The target is a nucleic acid-binding protein from Aspergillaceae.

Target sequence: MASFTSTLRPMLRATSASGLSARTFSSSSSRSVARMIITGRLANDPELQATSSGQEIIKYSVASTQPGRDNKPASFFRIASFQPEGAQRDFLLNLPKGTLVYLEGDASIRQWEDADGKRNSALNIVQRSIEVLKRPFNPDGNNSEQ

Starting antibody Fv, numbered sequentially along each chain: VH: QVQLQESGPGLVKPSETLSLTCTVSGFSVDNSRWHWVRQAPGKGLEWLGVIIPGVGKEYNTPFTSRLTISVDTSKNQFSLKLSSVTAADTAVYYCARLLLDESPHWGQGTLVTVSS VL: EIVLTQSPDFQSVTPKEKVTITCRASQSIDGVLHWYQQKPDQSPKLLIKHVNTLESGIPSRFSGSGSGTDFTLTINSLEAEDAATYYCQQSYELPRTFGQGTKLEIK

Predicted starting complex, target first:
């Protein structure tokens, strides 16, 4: 049995008759990518942590709201960054809570079973890039008119 | 790899609109931040603005009334329009992808001369 | 707007000597400062990012230092090919800004 012809189901027969989804993407192992672009505000100061293997990671959360929904609950995204010691790491660690950022990250879903046997899942996002759009205003900034 | 190429007329008459396009290769225009920078002959680099598709734009203060930056996703391009030009707008114009965490990408630059 | 002021505007330098170029920001910028080199008829070339991180392929004679508002680009043992104009640039906030430039020439 040919490996790639056996993956075509009757449900996809119209696309396989035009024949061509396989011709363009049959060699693309990089199709397995999930990228997120998030704009939002840091929900906490980034924290440096060490893993058990001694690798250092920086963790922070970004609170994002949908455009035009000022009173709706924010979505919180947990971000991990693997920055070596240096000025780029120091920049990230110095970003205060409330900083408005543009973030790109690689996304994955992690699943596990906890001690009680309950199945859990979490969205993992590994930072690829981050840029500051606006820094927080010290007094409050919580009720800005635009 | 990501490549940027400016295109557009090299000569523009005073009071008209300067219009340039940057063609992006090797990356989706929708998935990054895109800048325009110019340099008058013999002068320094001047940042003009940035567009972040789906998020917003920011223009350098002197240009807010004359500058428009836009994106054409179907052509994988972003563009600059500068209205009411004078000889002071004669410059080499660069498009760029400027990043904090990765190496930047610059176009080759294109000279635009504003002359009668 | 963050103003970056470079010093000097122009410097004529003997080969093999140490060159220092300064950049002063009008406010603290948390080390989000980059250094570019530009030769005639070329696009700007990134030398150093985030104050002191050397870009890949840049000779080790280039270095950067500084914090807060005061930053320095150093060329240890100038080479003839280093004759160029040098710009600092901040990415701390929008709008992005460049210093006015420092032109280096060889004596």

The structures and binding outcomes here are all predictions, with no measurements behind them.

Step 1 combined heavy-chain Val55→Ser with light-chain Tyr92→Glu. The valine had rested on target Thr39, while the tyrosine lay against target Arg135 and hydrogen-bonded to it through its backbone. With both edits in place, predicted binding was far weaker than for the starting design, which remained the incumbent. The variant could not be placed reliably; lost packing was a plausible cause, but neither edit could be singled out.

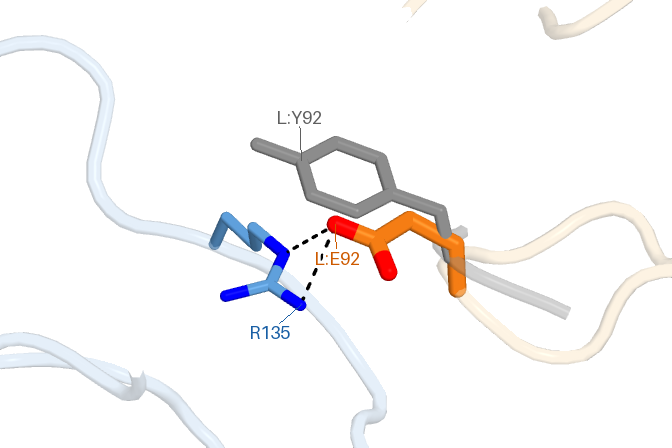
Light-chain Tyr92→Glu beside target Arg135, with the old side chain gray, the new one orange and the target blue. In every panel, a dashed line is a polar contact in that particular model; the text counts only contacts that most of the models share.

Step 2 tried light-chain Arg96→Lys, at a salt bridge to target Glu131. The model suggested that recognition was essentially unaffected, and arginine stayed. Lysine kept the bridge despite a shifted pose, so either positive side chain seemed adequate.

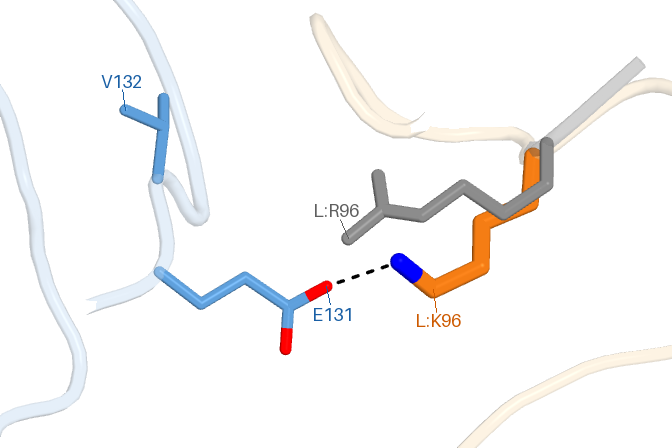
Light-chain Arg96→Lys with target Glu131 and Val132.

In step 3, heavy-chain Arg33→Phe replaced a residue that touched target Tyr102 and formed a salt bridge with Glu131. Computed affinity hardly moved, and the edit was dropped. The ring met target Tyr102, Glu131 and Leu133, perhaps making up in packing for the lost charge pair.

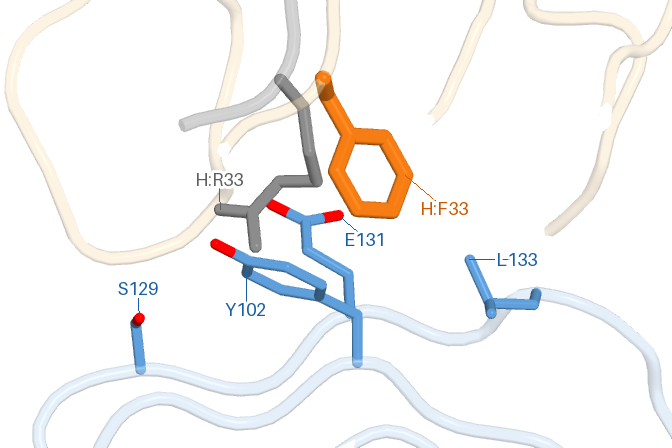
Heavy-chain Arg33→Phe with target Tyr102, Glu131 and Leu133.

Step 4 made heavy-chain Asn31→His, where asparagine leaned on target Ile37. Predicted binding was about the same as for the incumbent, which stood. Histidine kept that contact and added a backbone hydrogen bond to target Tyr102, apparently worth little.

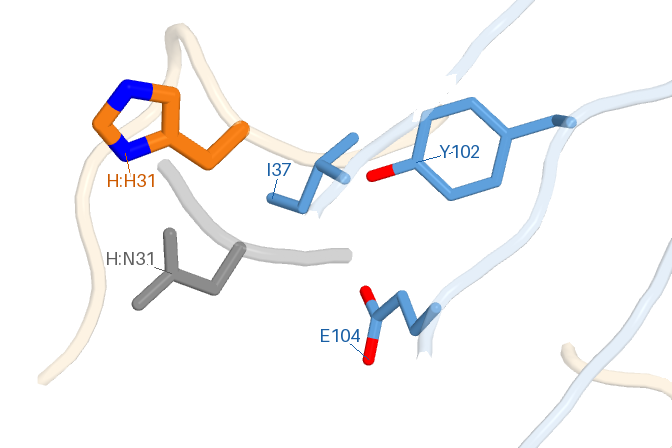
Heavy-chain Asn31→His with target Ile37, Tyr102 and Glu104.

Step 5 tested light-chain Tyr92→Lys, at the ring lying against target Arg135. The model suggested that this severely hindered recognition, so tyrosine stayed. No dependable pose emerged, but losing the ring and putting a positive charge beside arginine could both have hurt.

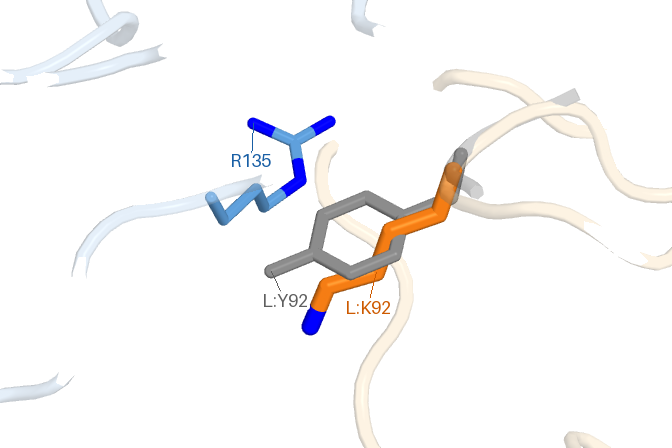
Light-chain Tyr92→Lys, laid onto the earlier pose, beside target Arg135.

Step 6 introduced heavy-chain Arg33→Ile, again removing the arginine that reached target Tyr102 and Glu131. Under this edit, computed affinity moved upward, and the variant became the incumbent. Isoleucine touched only target Tyr102, but heavy-chain Ile52 gained contact with target Thr39, and heavy-chain Leu99 with target Tyr102 and Ser129. A compact hydrophobic residue probably let the neighboring loops settle better than arginine or phenylalanine had.

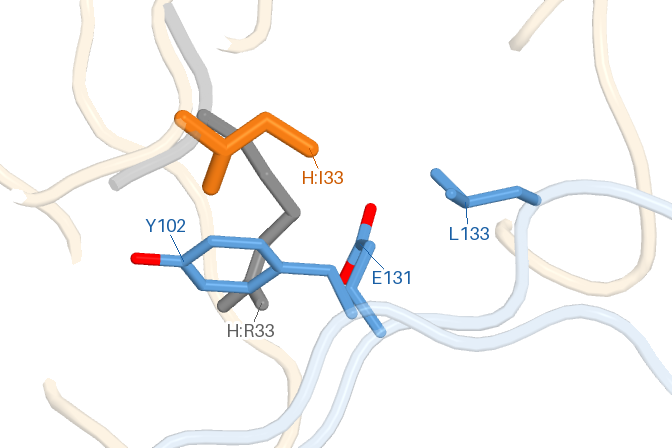
Heavy-chain Arg33→Ile with target Tyr102, Glu131 and Leu133, the old binder laid onto the new pose.

Step 7 paired heavy-chain Ile33→Arg with light-chain Tyr92→Asn, changing the residues against target Tyr102 and Arg135, respectively. Predicted binding was weaker than for the incumbent, and both edits were discarded. The bridge to target Glu131 returned, but the neighboring contacts gained in step 6 vanished. Asparagine hydrogen-bonded to target Arg135 without the ring's packing. Either loss could have contributed.

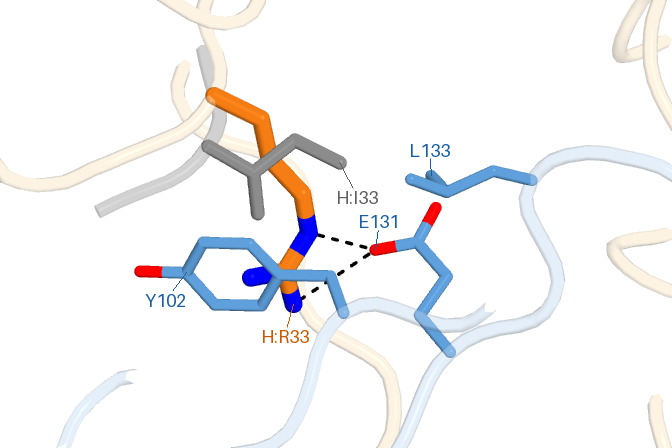
Heavy-chain Ile33→Arg with target Tyr102, Glu131 and Leu133.

Step 8 tried light-chain Thr53→His, where threonine only grazed target Gln88. The model suggested no real effect on recognition, and threonine stayed. Histidine made fuller contact, but heavy-chain Asp101 lost its hydrogen bond to the same glutamine, possibly an even trade.

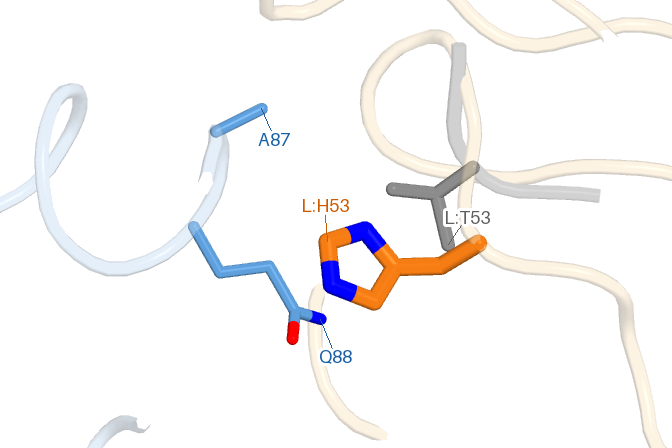
Light-chain Thr53→His with target Ala87 and Gln88.

In step 9, heavy-chain Leu100→Ser replaced a residue that lay against target Phe91 and Glu131 and made a backbone hydrogen bond to the latter. Computed affinity moved sharply upward, giving a new incumbent. Serine kept that bond and added a side-chain one to the glutamate. Light-chain Val51 also reached target Ala87, although heavy-chain Asp101 lost a hydrogen bond to target Gln127. Removing a bulky, greasy group from beside a carboxylate may have mattered more than the added bond.

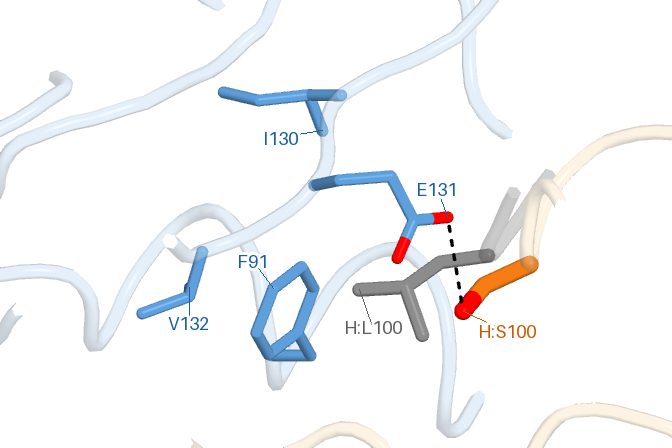
Heavy-chain Leu100→Ser with target Phe91, Ile130, Glu131 and Val132.

Step 10 made heavy-chain Leu98→Arg, at a residue just brushing target Glu131. With arginine in place, predicted binding was weaker than for the incumbent, so leucine stayed. A salt bridge formed with target Glu104, but the pose shifted. Despite new contacts around target Glu131, heavy-chain Ser100 lost its backbone bond there, and heavy-chain Leu99 lost its packing against target Tyr102 and Glu131. The rearrangement likely cost more than the bridge returned.

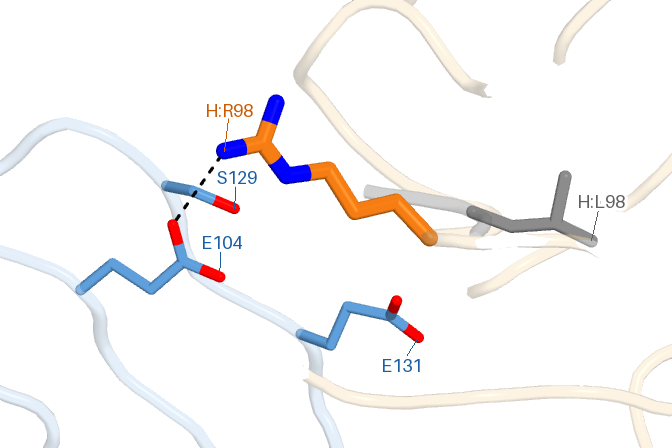
Heavy-chain Leu98→Arg with target Glu104, Ser129 and Glu131, the old binder laid onto the new pose.

Step 11 combined heavy-chain Ile52→Met with light-chain Glu93→Met. The isoleucine had touched target Thr39, Tyr102 and Leu133; the glutamate had no consistent partner. The model suggested that the pair hindered recognition, and it was rejected. Heavy-chain Met52 retained only target Leu133, light-chain Met93 found no partner, and heavy-chain Glu102 lost its bridge to target Arg128. Losing the branched isoleucine's fit seemed the likelier cause, though it was not tested alone.

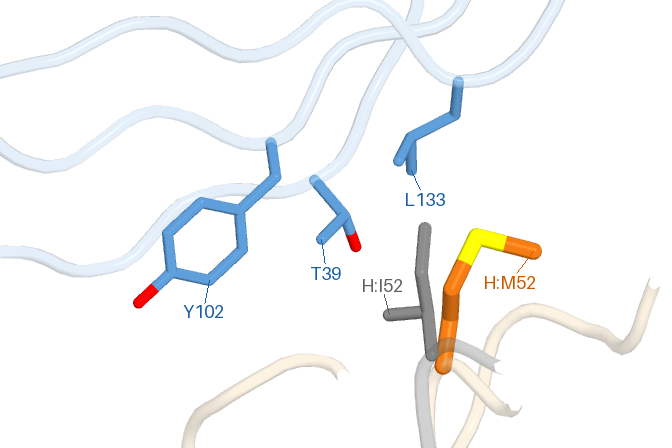
Heavy-chain Ile52→Met with target Thr39, Tyr102 and Leu133.

Step 12 brought heavy-chain Gly56→Phe and light-chain Val32→Gly. The old glycine had made no lasting contact, while the valine rested on target Phe91. Computed affinity rose, and both edits entered the incumbent. The new ring lay against target Leu100, Leu133 and Lys134, heavy-chain Glu58 gained a salt bridge to that lysine, and light-chain Gly32 scarcely reached target Phe91. Covering more hydrophobic surface plausibly helped, but the credit belonged to the pair.

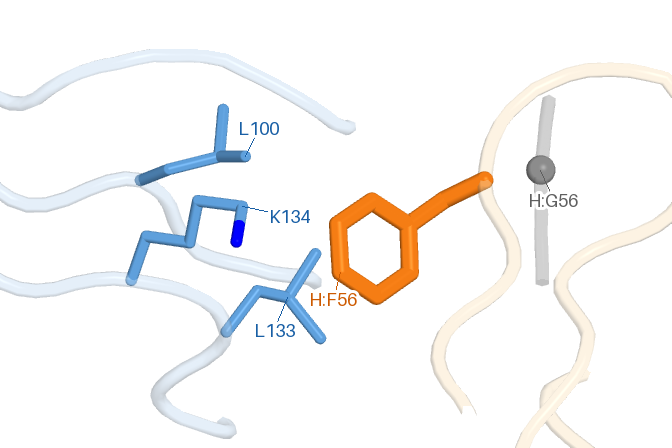
Heavy-chain Gly56→Phe with target Leu100, Leu133 and Lys134.

Step 13 tried light-chain Asp30→Gly and Glu93→Phe, where aspartate touched target Asn94 and glutamate now skimmed target Val132. Predicted binding roughly matched the incumbent's, and neither edit was kept. Glycine gave up its contact while phenylalanine reached target Arg135, so the changes may have offset each other.

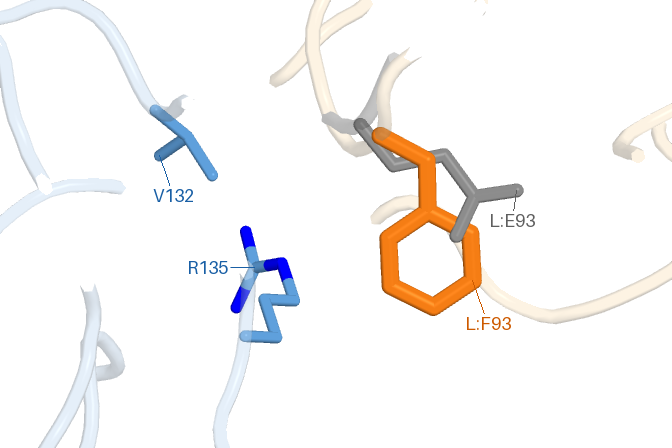
Light-chain Glu93→Phe with target Val132 and Arg135.

Step 14 paired heavy-chain Glu102→Met with light-chain Asp30→Val. The glutamate had bonded to target Arg128 and Ser129 while sitting near the like-charged Glu104; the aspartate had touched target Asn94. The model suggested little change in recognition, and the incumbent held. Methionine rested on target Ser129, and valine on target Asp90 and Asn94. Reduced repulsion and extra packing perhaps balanced the lost polar bonds.

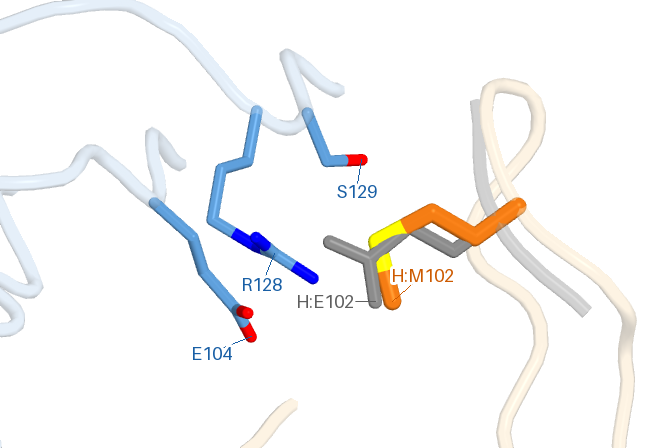
Heavy-chain Glu102→Met with target Glu104, Arg128 and Ser129.

Step 15 combined heavy-chain Ser100→Pro with light-chain Gly31→Ser. The old serine had hydrogen-bonded to target Glu131, and the glycine had grazed target Phe91. Computed affinity stayed about level, and neither edit was adopted. Proline sat against target Glu131, which gained a hydrogen bond from heavy-chain His35, while light-chain Ser31 bonded to the backbone of target Ala87 and Phe91. This suggested that compactness mattered more than a hydroxyl at heavy-chain position 100.

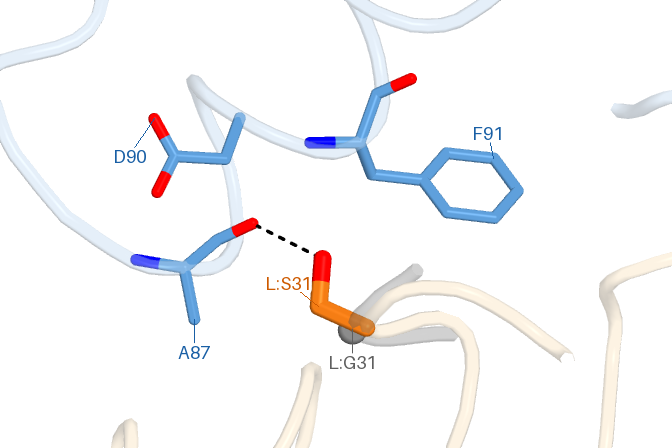
Light-chain Gly31→Ser with target Ala87, Asp90 and Phe91.

Step 16 tested light-chain Gly31→Ser alone, at the same glancing contact with target Phe91. Predicted binding was about the same as for the incumbent, so glycine stayed. The bonds to the backbone of target Ala87 and Phe91 formed again, perhaps only replacing bonds to water. It was therefore unlikely that this edit had masked a large proline penalty in step 15.

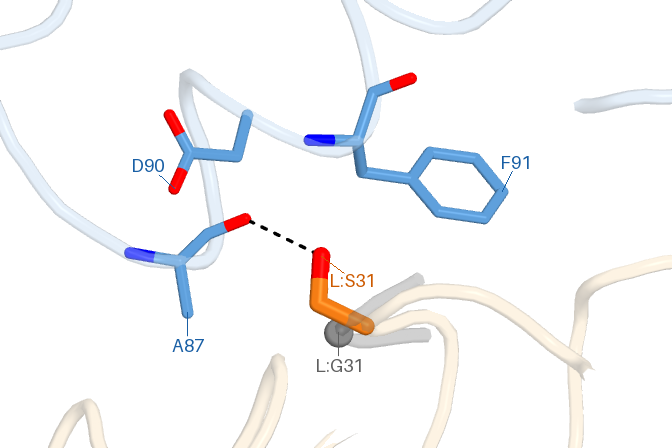
Light-chain Gly31→Ser as a single edit, with target Ala87, Asp90 and Phe91.

Step 17 made light-chain Gly32→Ala, at another residue just within reach of target Phe91. The model suggested that recognition was essentially unchanged, and the edit was left out. Alanine contacted the ring more fully, but heavy-chain Glu58 lost its bridge to target Lys134 and heavy-chain Leu99 left target Ser129, possibly cancelling the gain.

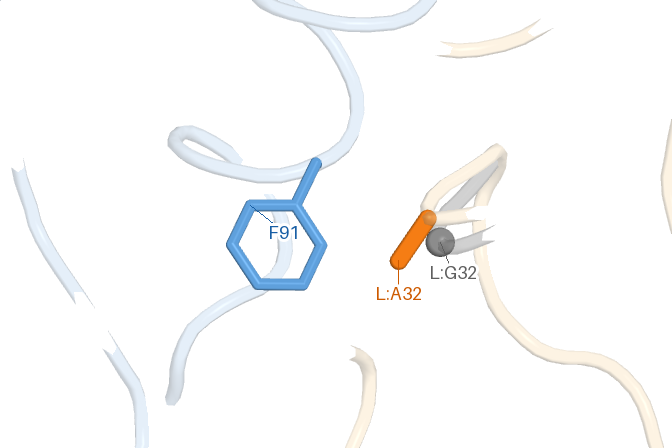
Light-chain Gly32→Ala with target Phe91.

The best design was the incumbent from step 12, predicted to bind far better than the start. It carried heavy-chain Arg33→Ile, Gly56→Phe and Leu100→Ser, plus light-chain Val32→Gly.

Final sequence: VH: QVQLQESGPGLVKPSETLSLTCTVSGFSVDNSIWHWVRQAPGKGLEWLGVIIPGVFKEYNTPFTSRLTISVDTSKNQFSLKLSSVTAADTAVYYCARLLSDESPHWGQGTLVTVSS VL: EIVLTQSPDFQSVTPKEKVTITCRASQSIDGGLHWYQQKPDQSPKLLIKHVNTLESGIPSRFSGSGSGTDFTLTINSLEAEDAATYYCQQSYELPRTFGQGTKLEIK

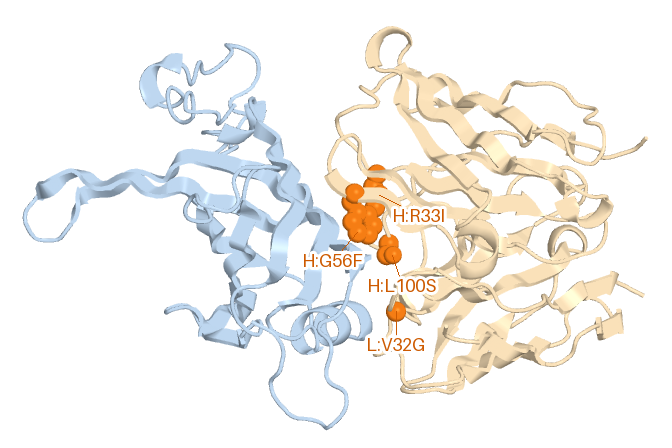
The final complex, with the target pale blue, the binder pale orange and side chains that differ from the start as orange spheres.

Overall, the predictions favored hydrophobic cover over target Leu100, Tyr102 and Leu133. That meant branched isoleucines at heavy-chain 33 and probably 52, and phenylalanine at heavy-chain 56, which was introduced only alongside light-chain Gly32. Around target Glu131, they favored a compact residue at heavy-chain 100 and accepted arginine or lysine at light-chain 96. Against target Arg135, they preferred the ring of light-chain Tyr92. Heavy-chain Leu99 and Asp101 also held the target strand around Ser129, though neither was varied.

The predictions argued against charge at light-chain 92, leucine's bulk at heavy-chain 100 and arginine at heavy-chain 98. Extra contacts from light-chain 31, 32 or 53 brought no net computed gain, and a new salt bridge was no assurance of one when it disturbed the surrounding packing.